The nanobody in this run covered a mostly helical surface, along with a short piece of loop, on the cytochrome c oxidase assembly factor 6 homolog from Neoptera. Structures and outcomes alike were computed rather than measured, with each change in binding reflecting how a model rated that variant's interface.

Target sequence: MAVPDKERRQKCWDARDAYWKCLDDGSGERDQREDACKQLKQLLSDSCPPVWVKHFDRRYDYLKYKEKIEKHGYEQPHGVNSQM

Starting nanobody: QVQLQESGGGLVQAGGSLRLSCVASGRGSTISFAVWFRQAPGKERKFVAAILDDDIRYAESVKGRFTISRDNAKNTVHLQMNSLKPEDTAVYYCHSRLEDDRGHYWGKGTQVTVSS

Structure prediction before any mutation:
């Protein structure tokens, strides 16, 4: 069920941003980074509707894939300017 | 211009305590949530603790030793660190969003050094 409450939506978005920052600050494979950030992933899951969490995971992976493709094979420190 | 300022770091013996503070300055400076990260020399920045409304989370390595809290009246978040160990040595960073602001902010970090 969607969560229409402004306060709960903002909490959900704050949890997403904290989790994504944790993922960006780590290195290694996605599974290792996700394990290091598991407490923030749980916070995300507790703060957001399940459908939104699934969307956010797919969106994060897509943005990282898109960022890699748009660079000419050059790796940079994290610096994605996302409107998300 | 809005900034976060961490303070309270220093040199302490193993087993000791420190209390870190993260203070928002500037207009509209009520902290909406806060996350503490730390970065040891040559290592990645790692999650330590978070507070979001009434939800509090800790990394397993600090549970039972660290306590995060927020003072809504003073725009300050604290990290009470007890039973410190040499492996807690790191620069500690506060990350937050301020209310009514979409921007996310980092402080410059505060050094914590725990000697054996």
């Amino acid at each position: 069920m969607a969560v229409p409450d402004k306060e709960r939506r903002q909490k959900c978005w704050d949890a997403r941003d904290a989790y994504w920052k944790c993922l960006d600050d780590g290195s290694g494979e996605r599974d290792q980074r996700e394990d290091a950030c598991k407490q923030l992933k749980q916070l995300l899951s507790d703060s957001c509707p399940p459908v939104w969490v699934k969307h956010f995971d797919r969106r994060y992976d897509y943005l990282k894939y898109k960022e890699k493709i748009e660079k000419h094979g050059y790796e940079q420190p994290h610096g994605v300017n996302s409107q998300m | 211009q809005v900034q976060l300022q961490e303070s309270g770091g220093g040199l302490v013996q193993a087993g000791g305590s420190l209390r870190l503070s993260c203070v928002a300055s500037g207009r509209g400076s009520t902290i909406s949530f806060a996350v503490w990260f730390r970065q040891a020399p040559g290592k990645e920045r790692k999650f330590v603790a978070a507070i979001l409304d009434d939800d509090i989370r800790y990394a397993e390595s600090v549970k039972g030793r660290f306590t995060i809290s927020r003072d809504n009246a003073k725009n300050t978040v604290h990290l009470q660190m007890n039973s410190l160990k040499p492996e807690d040595t790191a620069v500690y960073y506060c990350h937050s969003r301020l209310e009514d602001d979409r921007g996310h902010y980092w402080g410059k970090g505060t050094q914590v050094t725990v000697s054996s």

Numbering runs sequentially along each chain and follows no antibody scheme. All mutations were in the nanobody, and each trial was made from, and compared with, the best design so far.

At the start, CDR1 and CDR3 lay against the target's Q10 to K21 stretch, while CDR2 reached across from target K11 to L43 and D46. The framework took part too, with F37 against target C22, F47 against Q39 and L40, and E44 and R45 near D25 to S27.

Trial 1 changed F to M at position 33 and V to G at position 35, both in CDR1. In silico, affinity fell sharply. F33 had rested on target D14 and V35 had grazed A18, but the variant could not be placed reliably. Glycine may have left a hollow and loosened the nanobody's own structure.

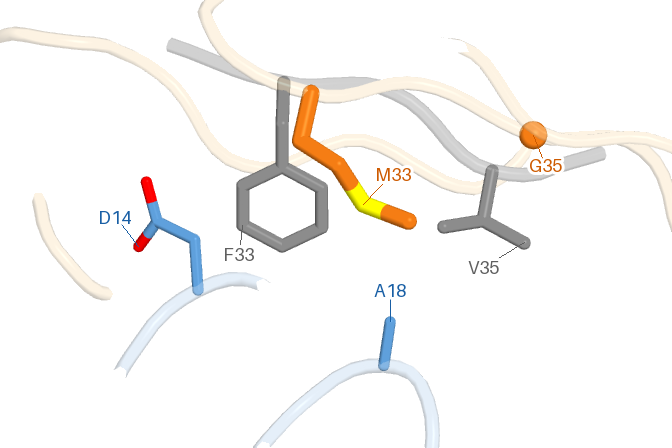
F to M at position 33 and V to G at position 35 near target D14 and A18, with old side chains gray, new ones orange and target residues blue. The close-ups each come from a single predicted structure, whose polar contacts are dashed; a bond that most other predictions lack is treated as absent in the text.

Trial 2 combined S to R at position 32, F to I at position 33, R to K at position 57 and H to F at position 104. The modelling suggested better binding, and this became the best design so far. Where serine had only brushed target D14, R32 formed a salt bridge and also lay against Q10. I33 stayed on D14. K57 kept the contacts with target L43 and D46 and added Q39 and Q42, while F104 traded a hydrogen bond to target D17 for packing on D17 and A18. Charge pairing and broader packing plausibly helped, though no single mutation can take the credit.

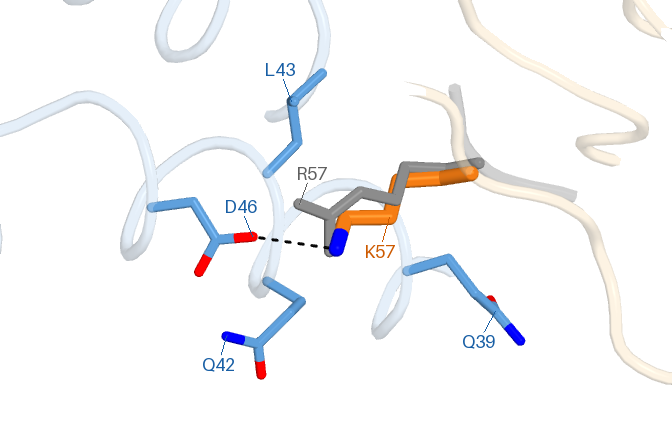
R to K at position 57, with target Q39, Q42, L43 and D46.

Trial 3 made R to S at position 32, L to K at position 52, D to T at position 55 and R to P at position 97. Predicted binding went far down, and no dependable pose emerged. The mutations removed the side chains bridging to target K11, D14 and D17, and put a charge where L52 had nestled among target K11, D14, A15 and L43.

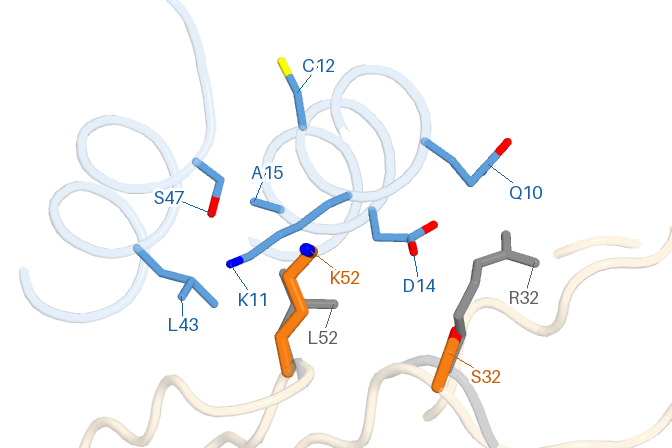
L to K at position 52 and R to S at position 32, overlaid on the earlier pose, with target residues including K11, D14 and L43.

Trial 4 introduced A to R at position 50, K to L at position 57, A to T at position 59 and R to S at position 97. Modelled binding was much worse, again without a trustworthy pose. Leucine and serine could not replace the salt bridges to target D46, D14 and D17, and arginine may have been too large for the spot beside target L40 and L43.

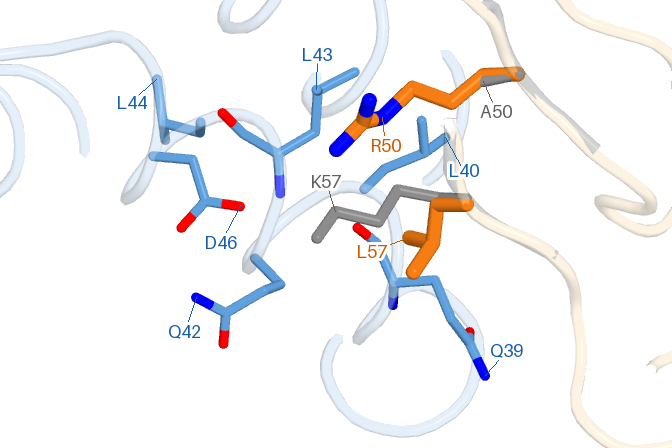
K to L at position 57 and A to R at position 50, overlaid on the earlier pose, with target residues including L40, L43 and D46.

Trial 5 paired I to P at position 33 with D to N at position 53. The computed result was a large loss. P33 still touched target D14, and N53 removed a like-charge approach to target E7, so the local contacts explain little. Proline may have strained CDR1, and elsewhere R45 lost its salt bridge to target D25.

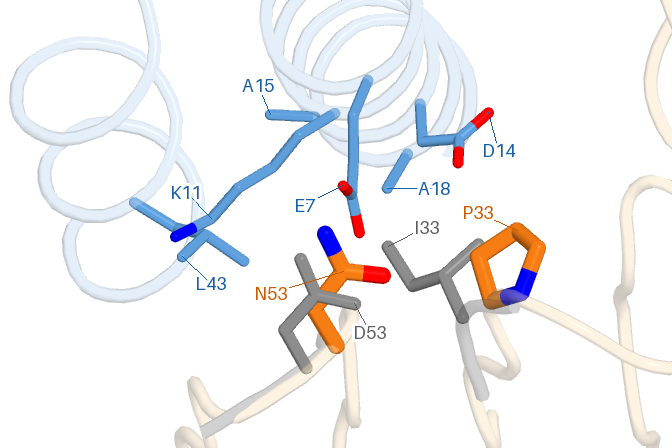
I to P at position 33 and D to N at position 53, with target residues including E7, K11 and D14.

Trial 6 changed L to G at position 52 and Y to P at position 58. The predicted outcome was a steep loss of affinity. Glycine gave up all of leucine's packing on the target, while P58 skimmed target Q39 as tyrosine had. The emptied space is a likely cause, although proline could also have distorted the backbone.

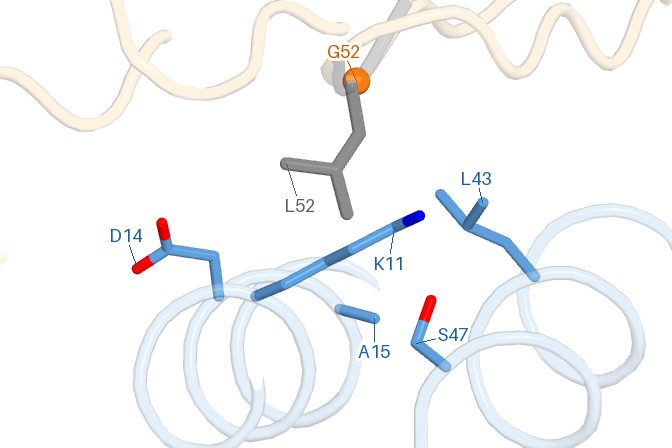
L to G at position 52, with target K11, D14, A15, L43 and S47.

Trial 7 reverted R to S at position 32 and K to R at position 57. In silico, affinity was on par with the best design so far, which stayed in place. S32 hydrogen-bonded to target D14, and R57 kept the salt bridge to D46. The nanobody's R102 also picked up a bridge to D14, perhaps covering for the missing arginine.

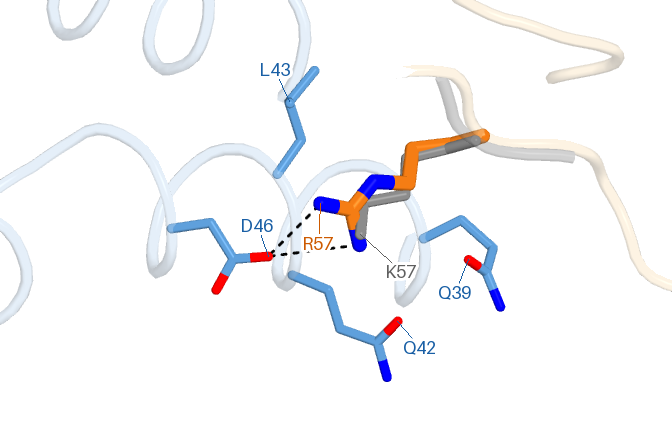
K to R at position 57, with target Q39, Q42, L43 and D46.

Trial 8 made R to Y at position 32 and D to Q at position 55. The calculation suggested far poorer binding. Y32 lay against target K11, leaving Q10 and D14, and Q55 kept target L43 but lost the bridge to K11. Since the nanobody's D53 took over that bridge, the missing contact with D14 looks the likelier problem.

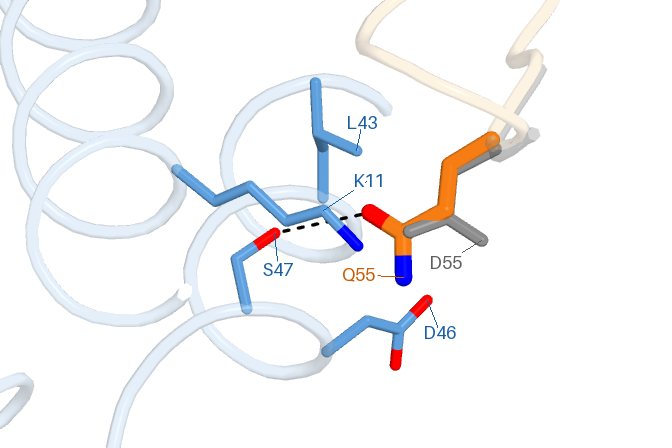
D to Q at position 55, with target K11, L43, D46 and S47.

Trial 9 combined I to D at position 33, L to F at position 52, A to S at position 59 and R to E at position 97. Predicted binding dropped a long way, with no credible pose. Positions 33 and 97 had both contacted target D14, so two new acids there would probably be repelled.

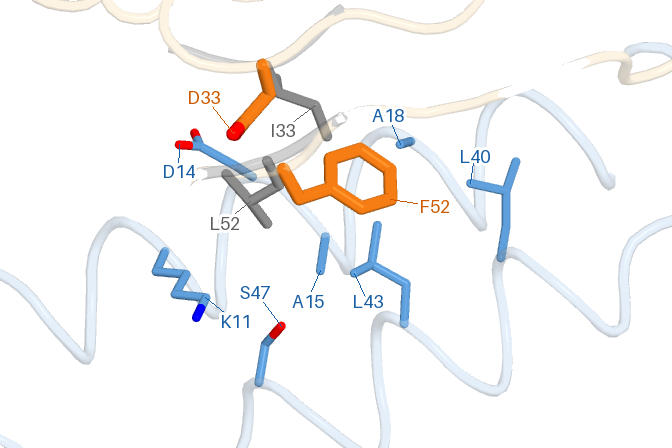
L to F at position 52 and I to D at position 33, overlaid on the earlier pose, with target residues including D14, A15 and L43.

Trial 10 changed L to E at position 52 and K to Y at position 57. Binding was expected to be much worse. E52 lost target A15 and L43 and brought a negative charge close to D14. Y57 preserved lysine's packing but offered target D46 a hydrogen bond in place of a salt bridge. Both seem poorer matches for the target's acids.

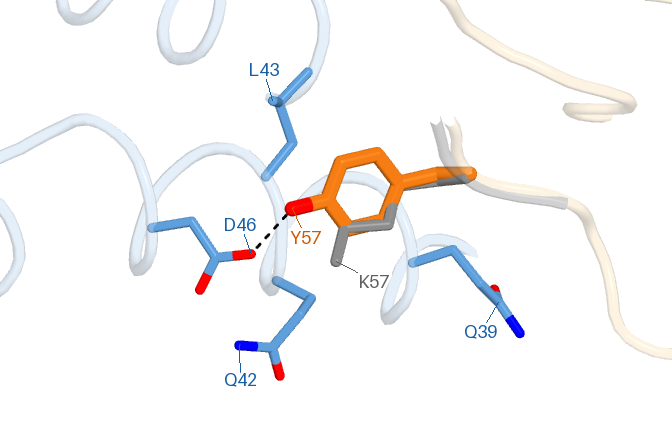
K to Y at position 57, with target Q39, Q42, L43 and D46.

Trial 11 tried L to Q at position 52 and K to H at position 57. The modelled result was a loss. Q52 hydrogen-bonded to the target's K11 backbone and S47 and still met L43, but left D14 and A15. H57 lost target Q39 and the D46 bridge. The new hydrogen bonds apparently did not make up the difference.

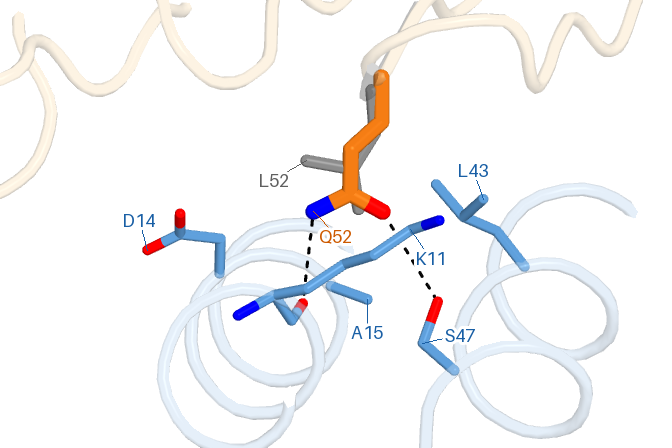
L to Q at position 52, with target K11, D14, A15, L43 and S47.

Trial 12 made R to Y at position 32, D to Q at position 55, H to E at position 95 and R to H at position 97. The prediction was a severe loss of affinity, with the pose left unresolved. Both arginines facing target D14 were gone, and any attraction between E95 and target K21, which histidine had touched, was seemingly too little to compensate.

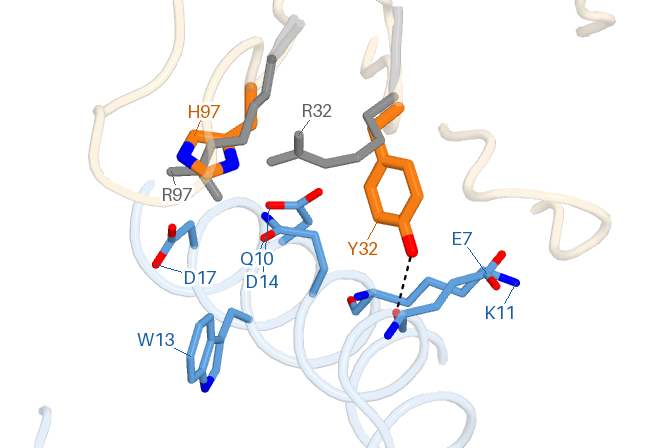
R to H at position 97 and R to Y at position 32, with target residues including Q10, D14 and D17.

Trial 13 paired K to H at position 57 with R to F at position 97. In silico, affinity declined steeply, and the nanobody found no reliable placement. H57 had still allowed a pose in trial 11, which points toward the loss of R97 and its bridges to target D14 and D17.

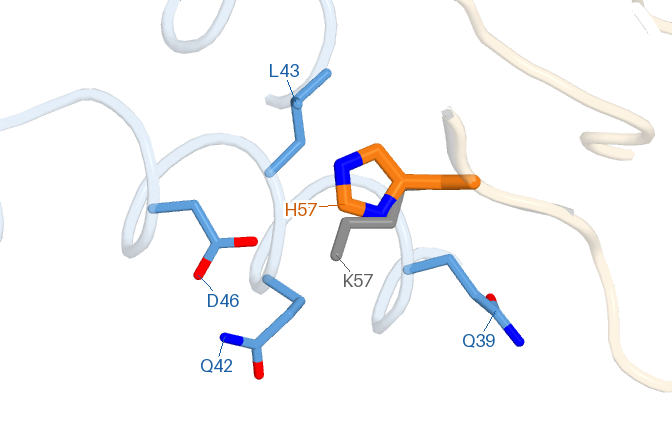
K to H at position 57, overlaid on the earlier pose, with target Q39, Q42, L43 and D46.

Trial 14 changed D to K at position 55 and D to G at position 100. The model suggested better binding, making this the best design so far. K55 gave up the bridge to target K11 and lay against L43 and D46, while D53 paired with K11 and V35 settled on target L40. Position 100 had no lasting contact before or after. Removing two acids may have suited the target's aspartates, but the mutations were not tested separately.

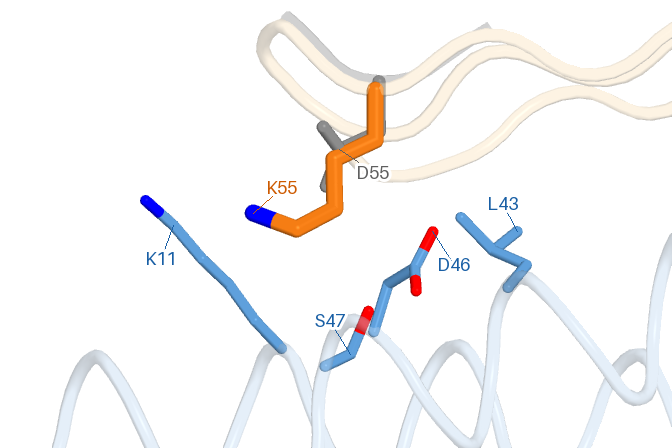
D to K at position 55, with target K11, L43, D46 and S47.

Trial 15 made R to I at position 32 and A to Y at position 59. Predicted binding went down sharply. I32 only grazed target D14, with no way to form a polar bond, and Y59 merely brushed target A36 and Q39. Packing on target A15, K21 and L40 also slipped, suggesting a disturbed fit.

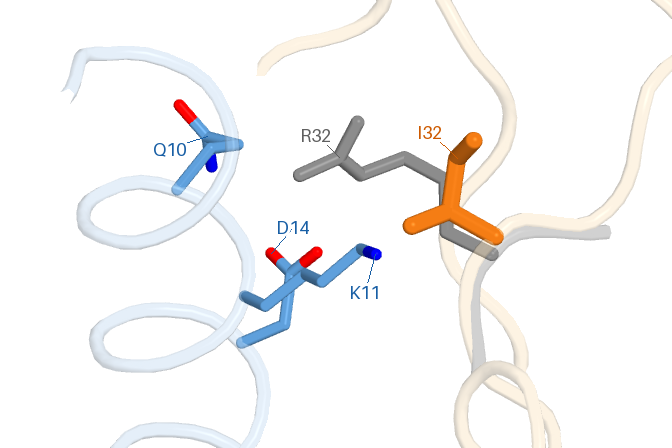
R to I at position 32, with target Q10, K11 and D14.

Trial 16 tried D to G at position 53 and I to T at position 56. Modelled binding was essentially unaffected, and neither mutation was kept. G53 lost the salt bridge to target K11, and position 56 stayed out of steady contact, so that bridge appeared dispensable.

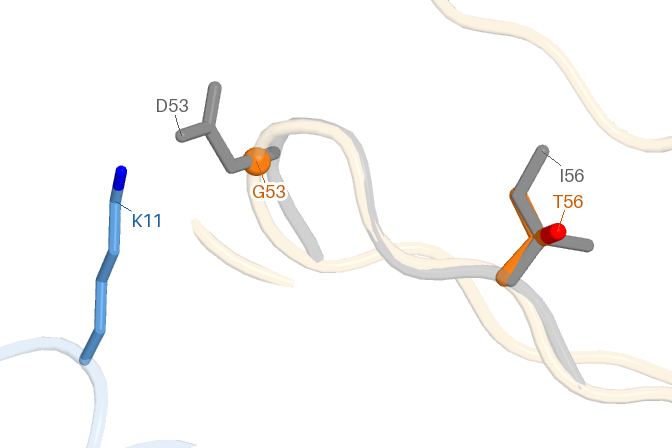
D to G at position 53 and I to T at position 56, with target K11.

Trial 17 changed T to G at position 30 and G to D at position 103. The computed result was parity with the best design so far, which was retained. Neither loop position held on to the target before or after, which probably explains the tolerance.

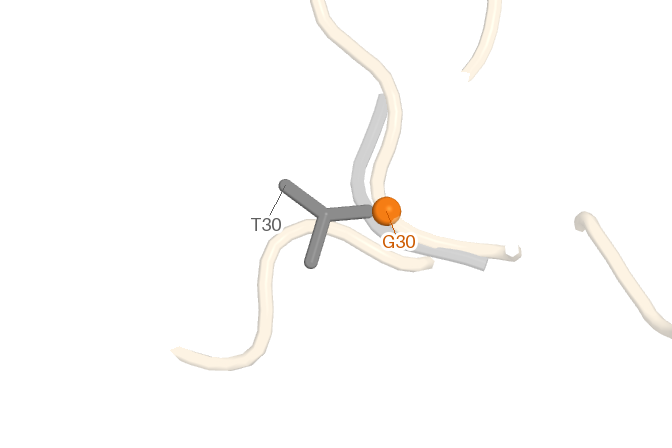
T to G at position 30, with no target residue close enough to draw.

Trial 18 paired D to Y at position 53 with F to Y at position 104. The predicted outcome was a large loss of affinity. Y53 leaned on target K11 without a salt bridge, and Y104 gained a hydrogen bond to the target's D14 backbone but lost phenylalanine's contact with K21. Since glycine had been tolerated at 53, bulk there or the new hydroxyl at 104 seems more to blame than the missing bridge.

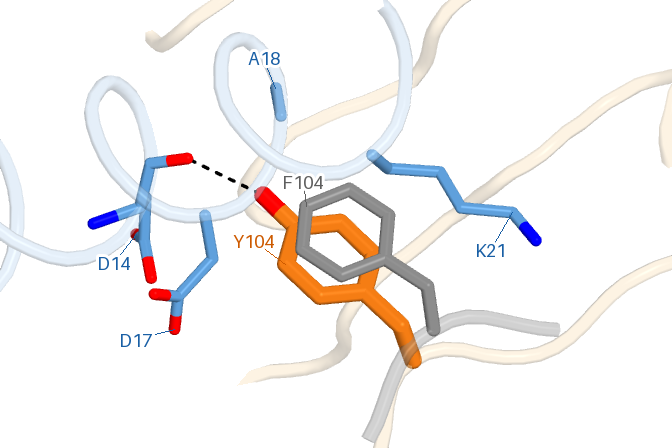
F to Y at position 104, with target D14, D17, A18 and K21.

Trial 19 combined R to S at position 32 with F to Y at position 104. In silico, affinity declined. S32 swapped the salt bridge to target D14 for a hydrogen bond, and Y104 again reached that residue's backbone while losing target K21. Serine had been tolerated in trial 7, so suspicion falls on the tyrosine, though the backgrounds differed.

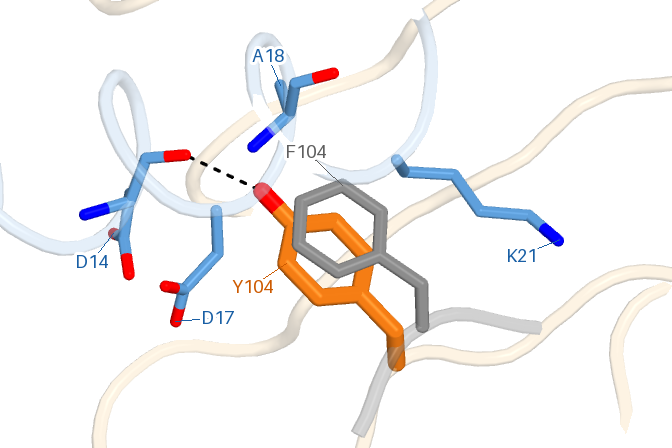
F to Y at position 104, with target D14, D17, A18 and K21.

The best design overall came from trial 14. It carried R32, I33, K57 and F104 from trial 2, plus K55 and G100, and was predicted to bind far better than the start, with a confidently modelled interface.

Final nanobody: QVQLQESGGGLVQAGGSLRLSCVASGRGSTIRIAVWFRQAPGKERKFVAAILDDKIKYAESVKGRFTISRDNAKNTVHLQMNSLKPEDTAVYYCHSRLEGDRGFYWGKGTQVTVSS

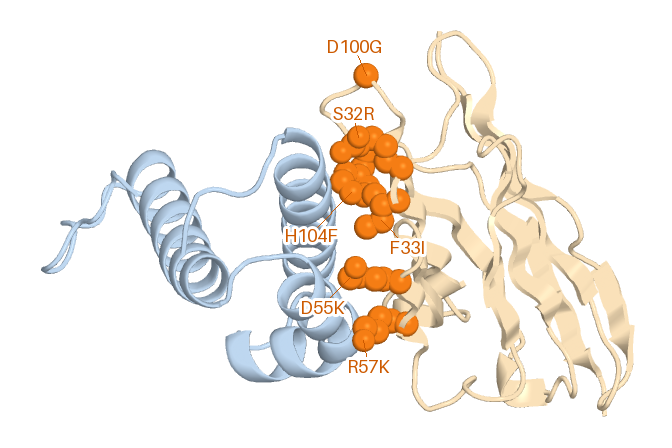
The whole final complex, with the target pale blue, the nanobody pale orange and side chains that differ from the start as orange spheres.

For this target, the predictions favor positive charge facing its aspartates. That means R97 against D14 and D17, lysine or arginine at 57 against D46, and arginine at 32 against D14, where serine could also serve. Every variant that replaced R97 lacked a reliable pose, although each carried other mutations too. Lysine at 55 also fitted beside target D46.

Around those charges, the predictions favor nonpolar packing, with L52 among target K11, A15 and L43, F104 across D17, A18 and K21, and I33 and V35 on D14 and L40. The framework's F37, E44, R45 and F47 completed the interface but were never varied. Positions 30, 56 and 103 tolerated the changes tried, as did 53 when made small. The things to avoid, judging from combined mutations, are acids close to target D14, tyrosine or isoleucine at 32, glycine or polar side chains at 52, tyrosine at 104, and proline in the contacting loops.